Client: The target is an MJ0042 family finger-like domain-containing protein from Microbacteriaceae, possibly just one domain of it.

Target sequence: MSSHPFPHLADGVTSTVENVDGNALAGPLSALFAADLTTALVTCRHCGDEAPLATAVVERDDSSDIVICRGCTHTLFTLHHSPAGLRLDLAGLAALAAPPDS

Starting nanobody, numbered sequentially along the chain: QVKLEESGGGLVQAGGSLRLSCAASGSTSSIFLMGWFRQAPGKEREFVADINLDKDKIYYADSVKGRFTIYRDNYKNTVYLQMNSLKPEDTAVYYCNAIDRRTYQHYWGQGTQVTVSS

Predicted complex (target, then binder):
Amino acid sequence: MSSHPFPHLADGVTSTVENVDGNALAGPLSALFAADLTTALVTCRHCGDEAPLATAVVERDDSSDIVICRGCTHTLFTLHHSPAGLRLDLAGLAALAAPPDS
Amino acid sequence: QVKLEESGGGLVQAGGSLRLSCAASGSTSSIFLMGWFRQAPGKEREFVADINLDKDKIYYADSVKGRFTIYRDNYKNTVYLQMNSLKPEDTAVYYCNAIDRRTYQHYWGQGTQVTVSS
């Protein structure tokens, strides 16, 4: 059975969105960044919540991770996965802060 | 340097309750976020709950809302997690986490085991 956010199939076949938290982004983000960003503090542009990326709500399907602010539910950013590559669409991320190299 | 000491884990039957404690000591003046993550065998660590000590704002993972309550004592160096209506799915090692605003450094406790039998 396929999982997809916008199913166009008959009744009884629906997309499945897996809800995880930002800890699940460690693997996908390693394709774009050398550092483990799940411990970085992200600041939501909309509500100002400042928290580790690991605490974000992530809606995951086969082709994307939608990363959502835990406080106001606006999108922080979206990761798109395709055979052509990985795409990061920034939306509501005001800042990302990580400790120095240690 | 910050040290976190967790306590309160144990074995409990489904439907039961436990209270976890995390006491922070050392250079704690810049700690602004304290909370809990958990990790079950073979699974990724997941967020449970935290409290922003500067703003007194609390967040919960959806899987624990209504069952778990996070709060702090009057001295702001200890955070508690009251876990009610426990389910076997809550079985995990629970880790306290604290974050320094100045350095962005994470501090972690050693973990405390929570086991919920059916």
């Amino acid at each position: 059975m396929s999982s997809h956010p916008f199913p166009h199939l008959a009744d009884g076949v629906t997309s499945t969105v897996e809800n995880v938290d930002g800890n699940a982004l460690a693997g996908p983000l390693s394709a774009l960044f050398a550092a483990d960003l799940t411990t970085a503090l992200v600041t939501c542009r909309h509500c100002g919540d400042e928290a580790p990326l690991a605490t974000a709500v992530v809606e995951r399907d086969d082709s994307s991770d939608i990363v959502i602010c835990r406080g106001c539910t606006h999108t922080l950013f979206t990761l798109h996965h395709s055979p052509a590559g990985l795409r990061l669409d920034l939306a509501g991320l005001a800042a990302l802060a990580a400790p120095p190299d240690s | 340097q910050v040290k976190l000491e967790e306590s309160g884990g144990g074995l409990v039957q489904a439907g039961g309750s436990l209270r976890l404690s995390c006491a922070a000591s050392g250079s704690t003046s810049s700690i602004f976020l304290m909370g809990w993550f958990r990790q079950a065998p073979g699974k990724e660590r997941e967020f449970v709950a935290d409290i922003n000590l500067d703003k007194d704002k609390i967040y919960y993972a959806d899987s624990v809302k209504g069952r778990f309550t996070i709060y702090r004592d009057n001295y702001k160096n200890t955070v508690y997690l009251q876990m009610n209506s426990l389910k076997p799915e809550d079985t995990a090692v629970y880790y306290c986490n604290a974050i320094d605003r100045r350095t962005y450094q994470h501090y972690w406790g050693q973990g405390t085991q929570v086991t919920v039998s059916s």

Consultant: All structures and binding changes here are computed predictions, not laboratory measurements.

Client: I'm curious whether the nanobody mutation F32K, in CDR1, is predicted to leave the target bound more firmly than the starting design does.

Consultant: No, far less firmly, by prediction. F32 rests against the target's L41, and with lysine the model finds no reliable pose. Losing that hydrophobic contact may be the cost in this setting. The starting design remains our reference, the best so far.

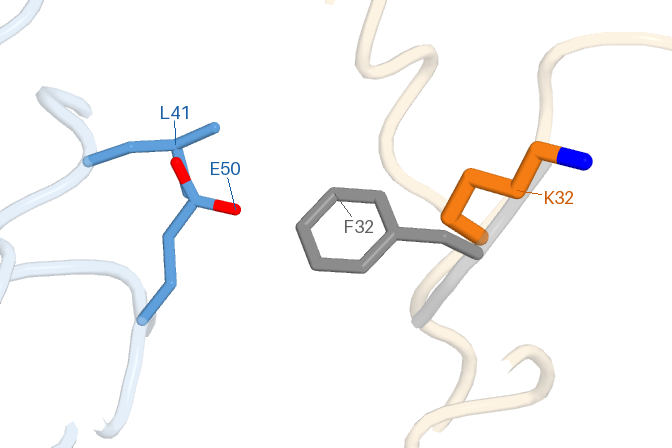
F32K beside target L41 and E50, with the old side chain gray, the new one orange and target residues blue. Throughout, dashed lines are the polar contacts of just the one model drawn; only those that persist from model to model count as bonds in the text.

Client: Is a candidate with Y59V in CDR2 and Y104T in CDR3 predicted to bind weaker than the reference, or stronger?

Consultant: Much weaker, the prediction says. Y59 lies against the target's D49, R70 and G71, and Y104 against its L41, A97, A98 and P99. Two broad rings give way to short side chains and the pose becomes uncertain, though neither mutation can be blamed individually.

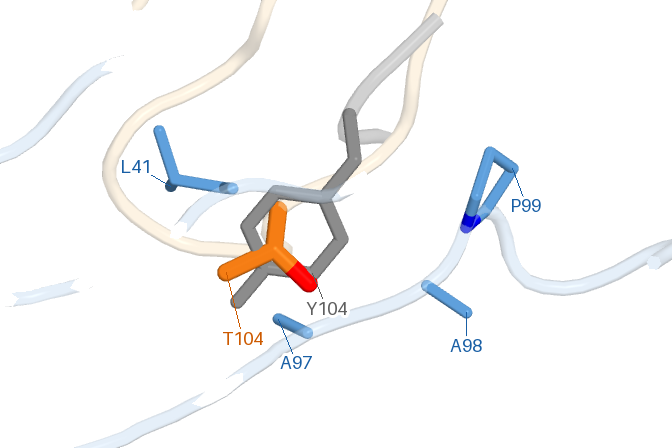
Y104T with target L41, A97, A98 and P99.

Client: Which direction does computed binding move with L33F in CDR1 and H106A in CDR3?

Consultant: Upward, in the model, so this candidate becomes the reference. L33 touches the target's A51 and P52, while F33 concentrates on P52; aromatic rings often sit well against proline. A106 keeps histidine's contact with target T39 but gives up its backbone hydrogen bond there and its contact with P52. Framework residues F37 and R45 also gain packing and a hydrogen bond, respectively, with target N23. The two mutations' contributions can't be separated.

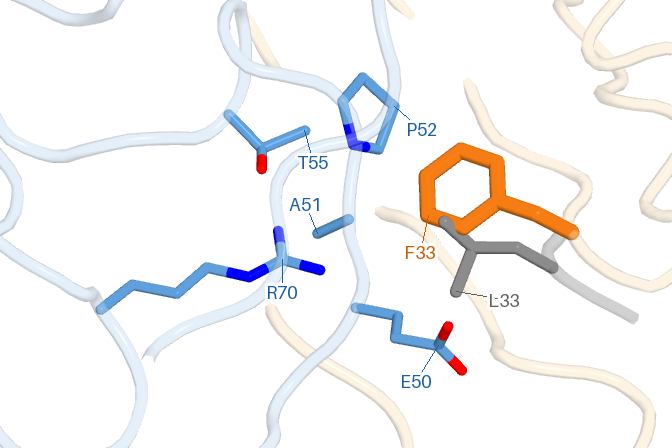
L33F with target E50, A51, P52, T55 and R70.

Client: Is R101W, in CDR3, expected to hold the target more firmly than this new reference?

Consultant: No, the predicted hold is far looser. R101 forms a salt bridge with the target's E50, which a bulky, neutral tryptophan cannot replace. No dependable pose emerges, so either charge or size could be responsible.

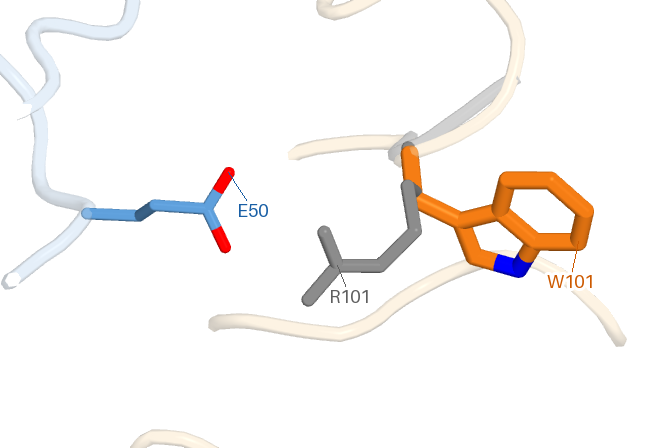
R101W, laid onto the earlier design's pose, with target E50.

Client: Would the I99F candidate, also in CDR3, be predicted to bind weaker or stronger?

Consultant: Much weaker, by prediction. I99 sits against the target's P52, and with phenylalanine the model cannot settle on a placement. Both side chains are hydrophobic, which suggests that shape matters here.

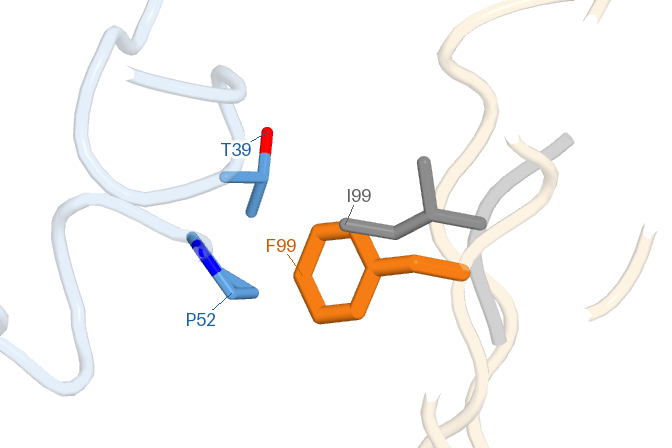
I99F with target T39 and P52.

Client: Which way does modelled binding move with F32K on the reference carrying L33F and H106A?

Consultant: Upward, by prediction, and this becomes the reference. F32's contact with target L41 goes, and K32 makes no lasting contact of its own. However, the nanobody's F33 now reaches L41, and its I99 picks up target T39. Plausibly F33 covers for the missing ring in a way the original leucine could not. The same mutation can fare very differently with different neighbors.

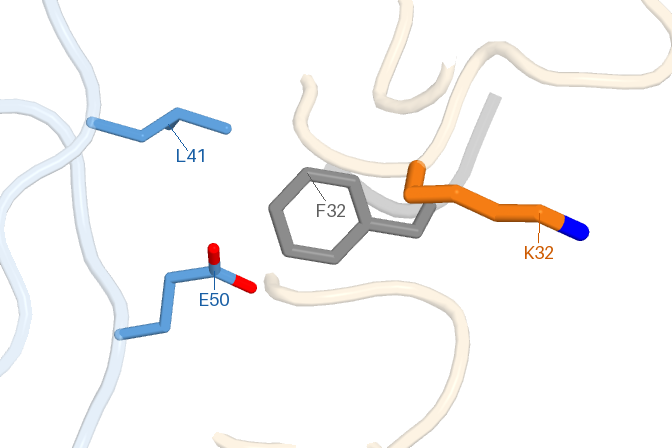
F32K with target L41 and E50.

Client: I'd appreciate your insight on whether Q105E with A106F, both in CDR3, tightens the predicted grip.

Consultant: No, the computed grip is much weaker. Q105 only grazes the target's P99, while A106 nestles against its T39. The candidate has no trustworthy pose. A large ring might crowd T39, but the added negative charge could also be at fault.

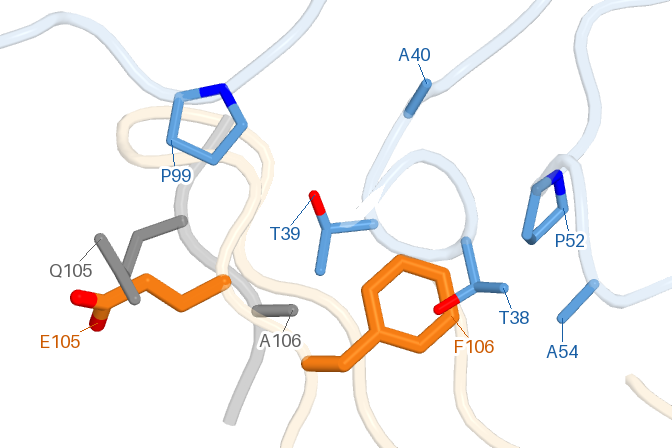
A106F and Q105E with target T38, T39, A40, P52, A54 and P99.

Client: Would F33Y in CDR1 together with Y104G in CDR3 be expected to bind weaker or stronger?

Consultant: Far weaker, as computed, with no convincing pose. In the reference, F33 lies against the target's L41, A51 and P52, and tyrosine brings a polar hydroxyl to that nonpolar patch. Glycine removes the ring spanning target L41 and A97 through P99, and loosens the loop. Either could hurt.

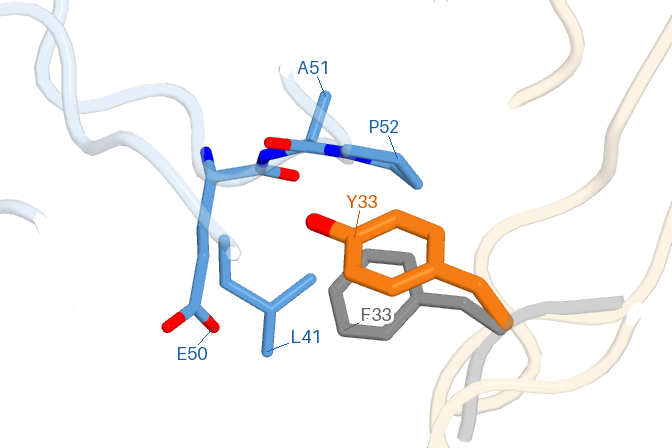
F33Y, laid onto the earlier design's pose, with target L41, E50, A51 and P52.

Client: Which direction does predicted binding take with the CDR3 pair R101N and Y104E?

Consultant: Steeply downward in the model, which loses confidence in the pose. R101 no longer has a stable target contact in this reference, whereas Y104 still covers the target's L41 and A97 through P99. I suspect the glutamate, a charge facing a nonpolar surface, but it isn't tested alone.

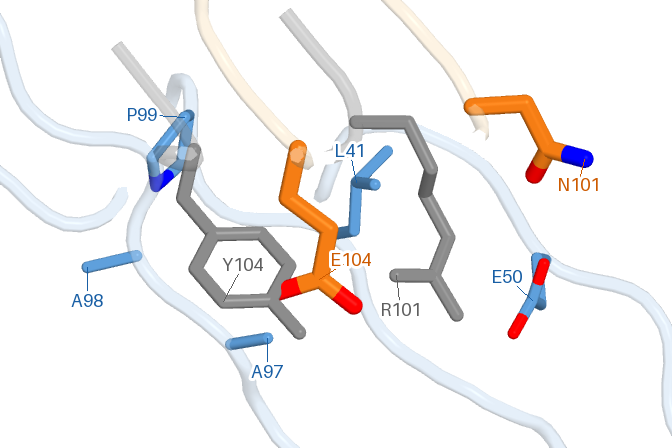
Y104E and R101N with target L41, E50, A97, A98 and P99.

Client: Is I99V expected to leave the target bound more firmly than the reference does?

Consultant: No, far less firmly, according to the prediction. I99 now bridges the target's T39, L41 and P52. Valine is just one carbon smaller, yet yields no reliable pose. With the earlier phenylalanine result, this suggests a close fit that tolerates neither extra bulk nor shorter reach.

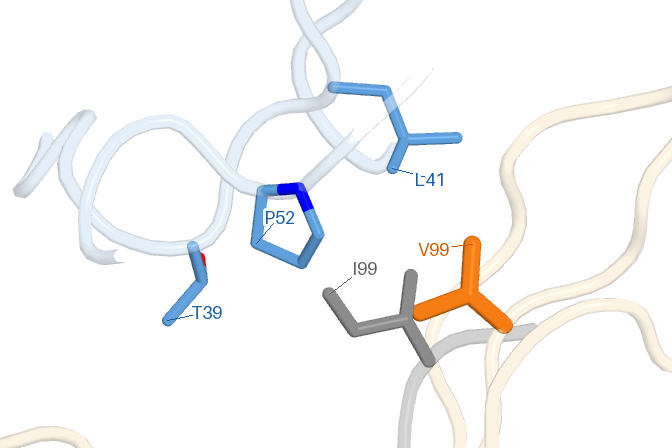
I99V with target T39, L41 and P52.

Client: Is the F33W candidate predicted to be a weaker binder or a stronger one?

Consultant: A much weaker one, as modelled. Tryptophan keeps phenylalanine's contacts with target L41, A51 and P52 and adds E50, while the nanobody's K57 gains a salt bridge to target D49. These contacts don't explain the drop; touching more of the target need not mean fitting it better.

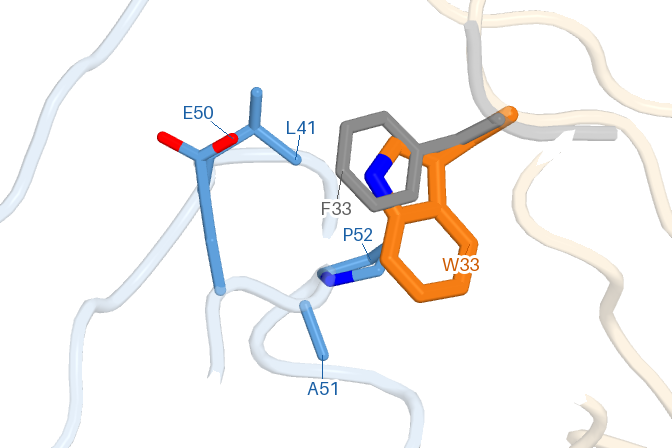
F33W with target L41, E50, A51 and P52.

Client: Where does computed binding go with T103E, in CDR3?

Consultant: Sharply downward, as modelled, and the pose is uncertain. T103 merely brushes the target's P99, so lost contact explains little. Glutamate might disturb the loop or be repelled by this generally acidic target.

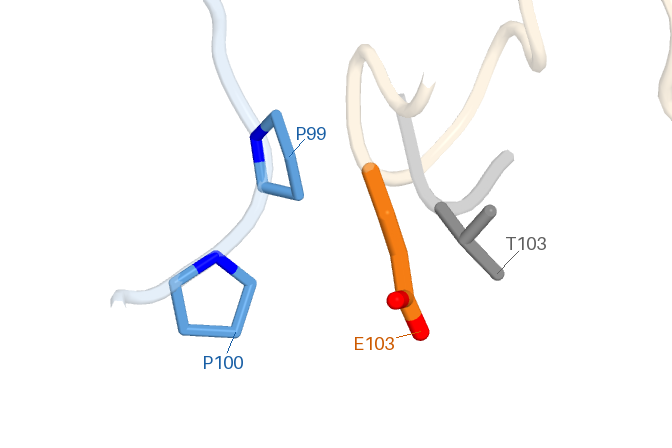
T103E, laid onto the earlier design's pose, with target P99 and P100.

Client: I'm curious whether N52F, in CDR2, gives a firmer modelled hold.

Consultant: No, a far weaker one is predicted. N52 has only glancing contact with the target's E50, and the candidate finds no credible placement. Perhaps a large hydrophobic ring lacks room there, or suits that charged neighbor poorly.

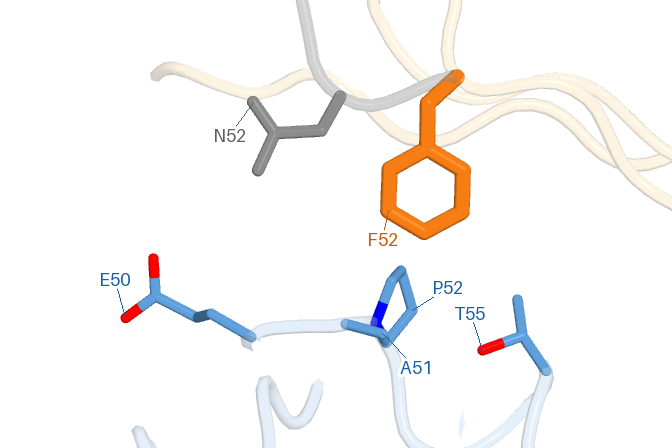
N52F with target E50, A51, P52 and T55.

Client: Would the candidate with D50A, also in CDR2, be predicted to bind weaker or stronger?

Consultant: Weaker, the prediction says. D50 has a salt bridge to target R70 in the starting design, but in this reference it only skims target P52 and T55. Alanine makes no persistent contact. Meanwhile F33 trades target L41 for T55, and Y59 loses target G71, so the aspartate may help position these rings.

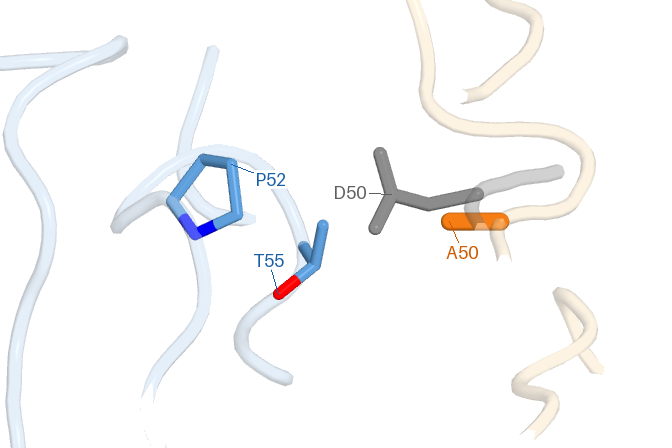
D50A with target P52 and T55.

Client: Which direction is binding expected to move with K57Y, in CDR2?

Consultant: Far downward, by prediction, without a dependable pose. K57 hardly touches the target's D49, but its positive charge may still complement that acidic region, which tyrosine cannot do. The contact alone is too light to account for the result.

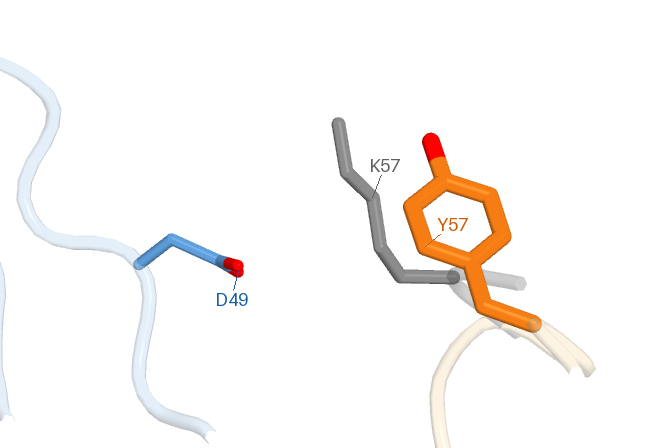
K57Y with target D49.

Client: Is Y59E predicted to leave the target more firmly bound than the reference does?

Consultant: No, the expected binding is much weaker. Y59 lies across the target's R70 and G71. Glutamate still touches R70, without forming a salt bridge, and loses G71. The nanobody's K57 gains a salt bridge to target D49, apparently not enough to compensate. A flat ring seems to suit this spot better than an opposite charge.

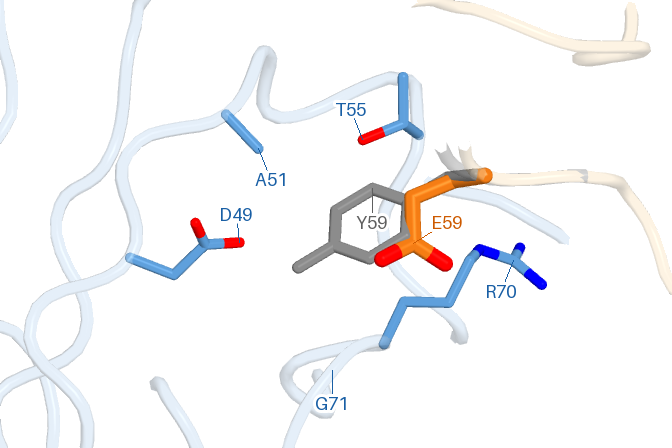
Y59E with target D49, A51, T55, R70 and G71.

Client: Which design comes out best overall?

Consultant: The one carrying F32K, L33F and H106A. Its predicted binding is far better than the starting design's, with moderate confidence in the interface.

Final sequence: QVKLEESGGGLVQAGGSLRLSCAASGSTSSIKFMGWFRQAPGKEREFVADINLDKDKIYYADSVKGRFTIYRDNYKNTVYLQMNSLKPEDTAVYYCNAIDRRTYQAYWGQGTQVTVSS

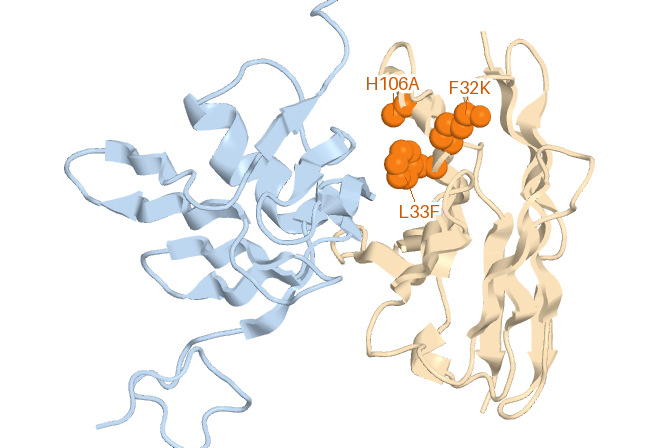
The whole final complex, with the target pale blue, the nanobody pale orange and side chains that differ from the start as orange spheres.

Client: So what does this target want from a binder?

Consultant: The predictions favor closely fitted hydrophobic side chains around the target's T39, L41 and P52. On the nanobody, that means phenylalanine at 33 and isoleucine at 99. Tyrosine at 104 covers target L41 and A97 through P99, although it is only ever replaced alongside another mutation. Tyrosine at 59 suits target R70 and G71. Alanine at 106 is accommodated against T39, and lysine at 32 helps only in the design already carrying F33 and A106.

The framework contributes too, though no mutation tests it: F37 meets target N23 and A54, R45 hydrogen-bonds to N23 and T38, F47 meets D21 and T55, and W108 rests on T39.

The predictions argue against resizing I99, enlarging F33 to tryptophan, putting aromatics at 52, 57 or 101, or placing glutamate at 59 or 103. They also favor keeping D50, a reminder that a residue with little direct contact can still matter.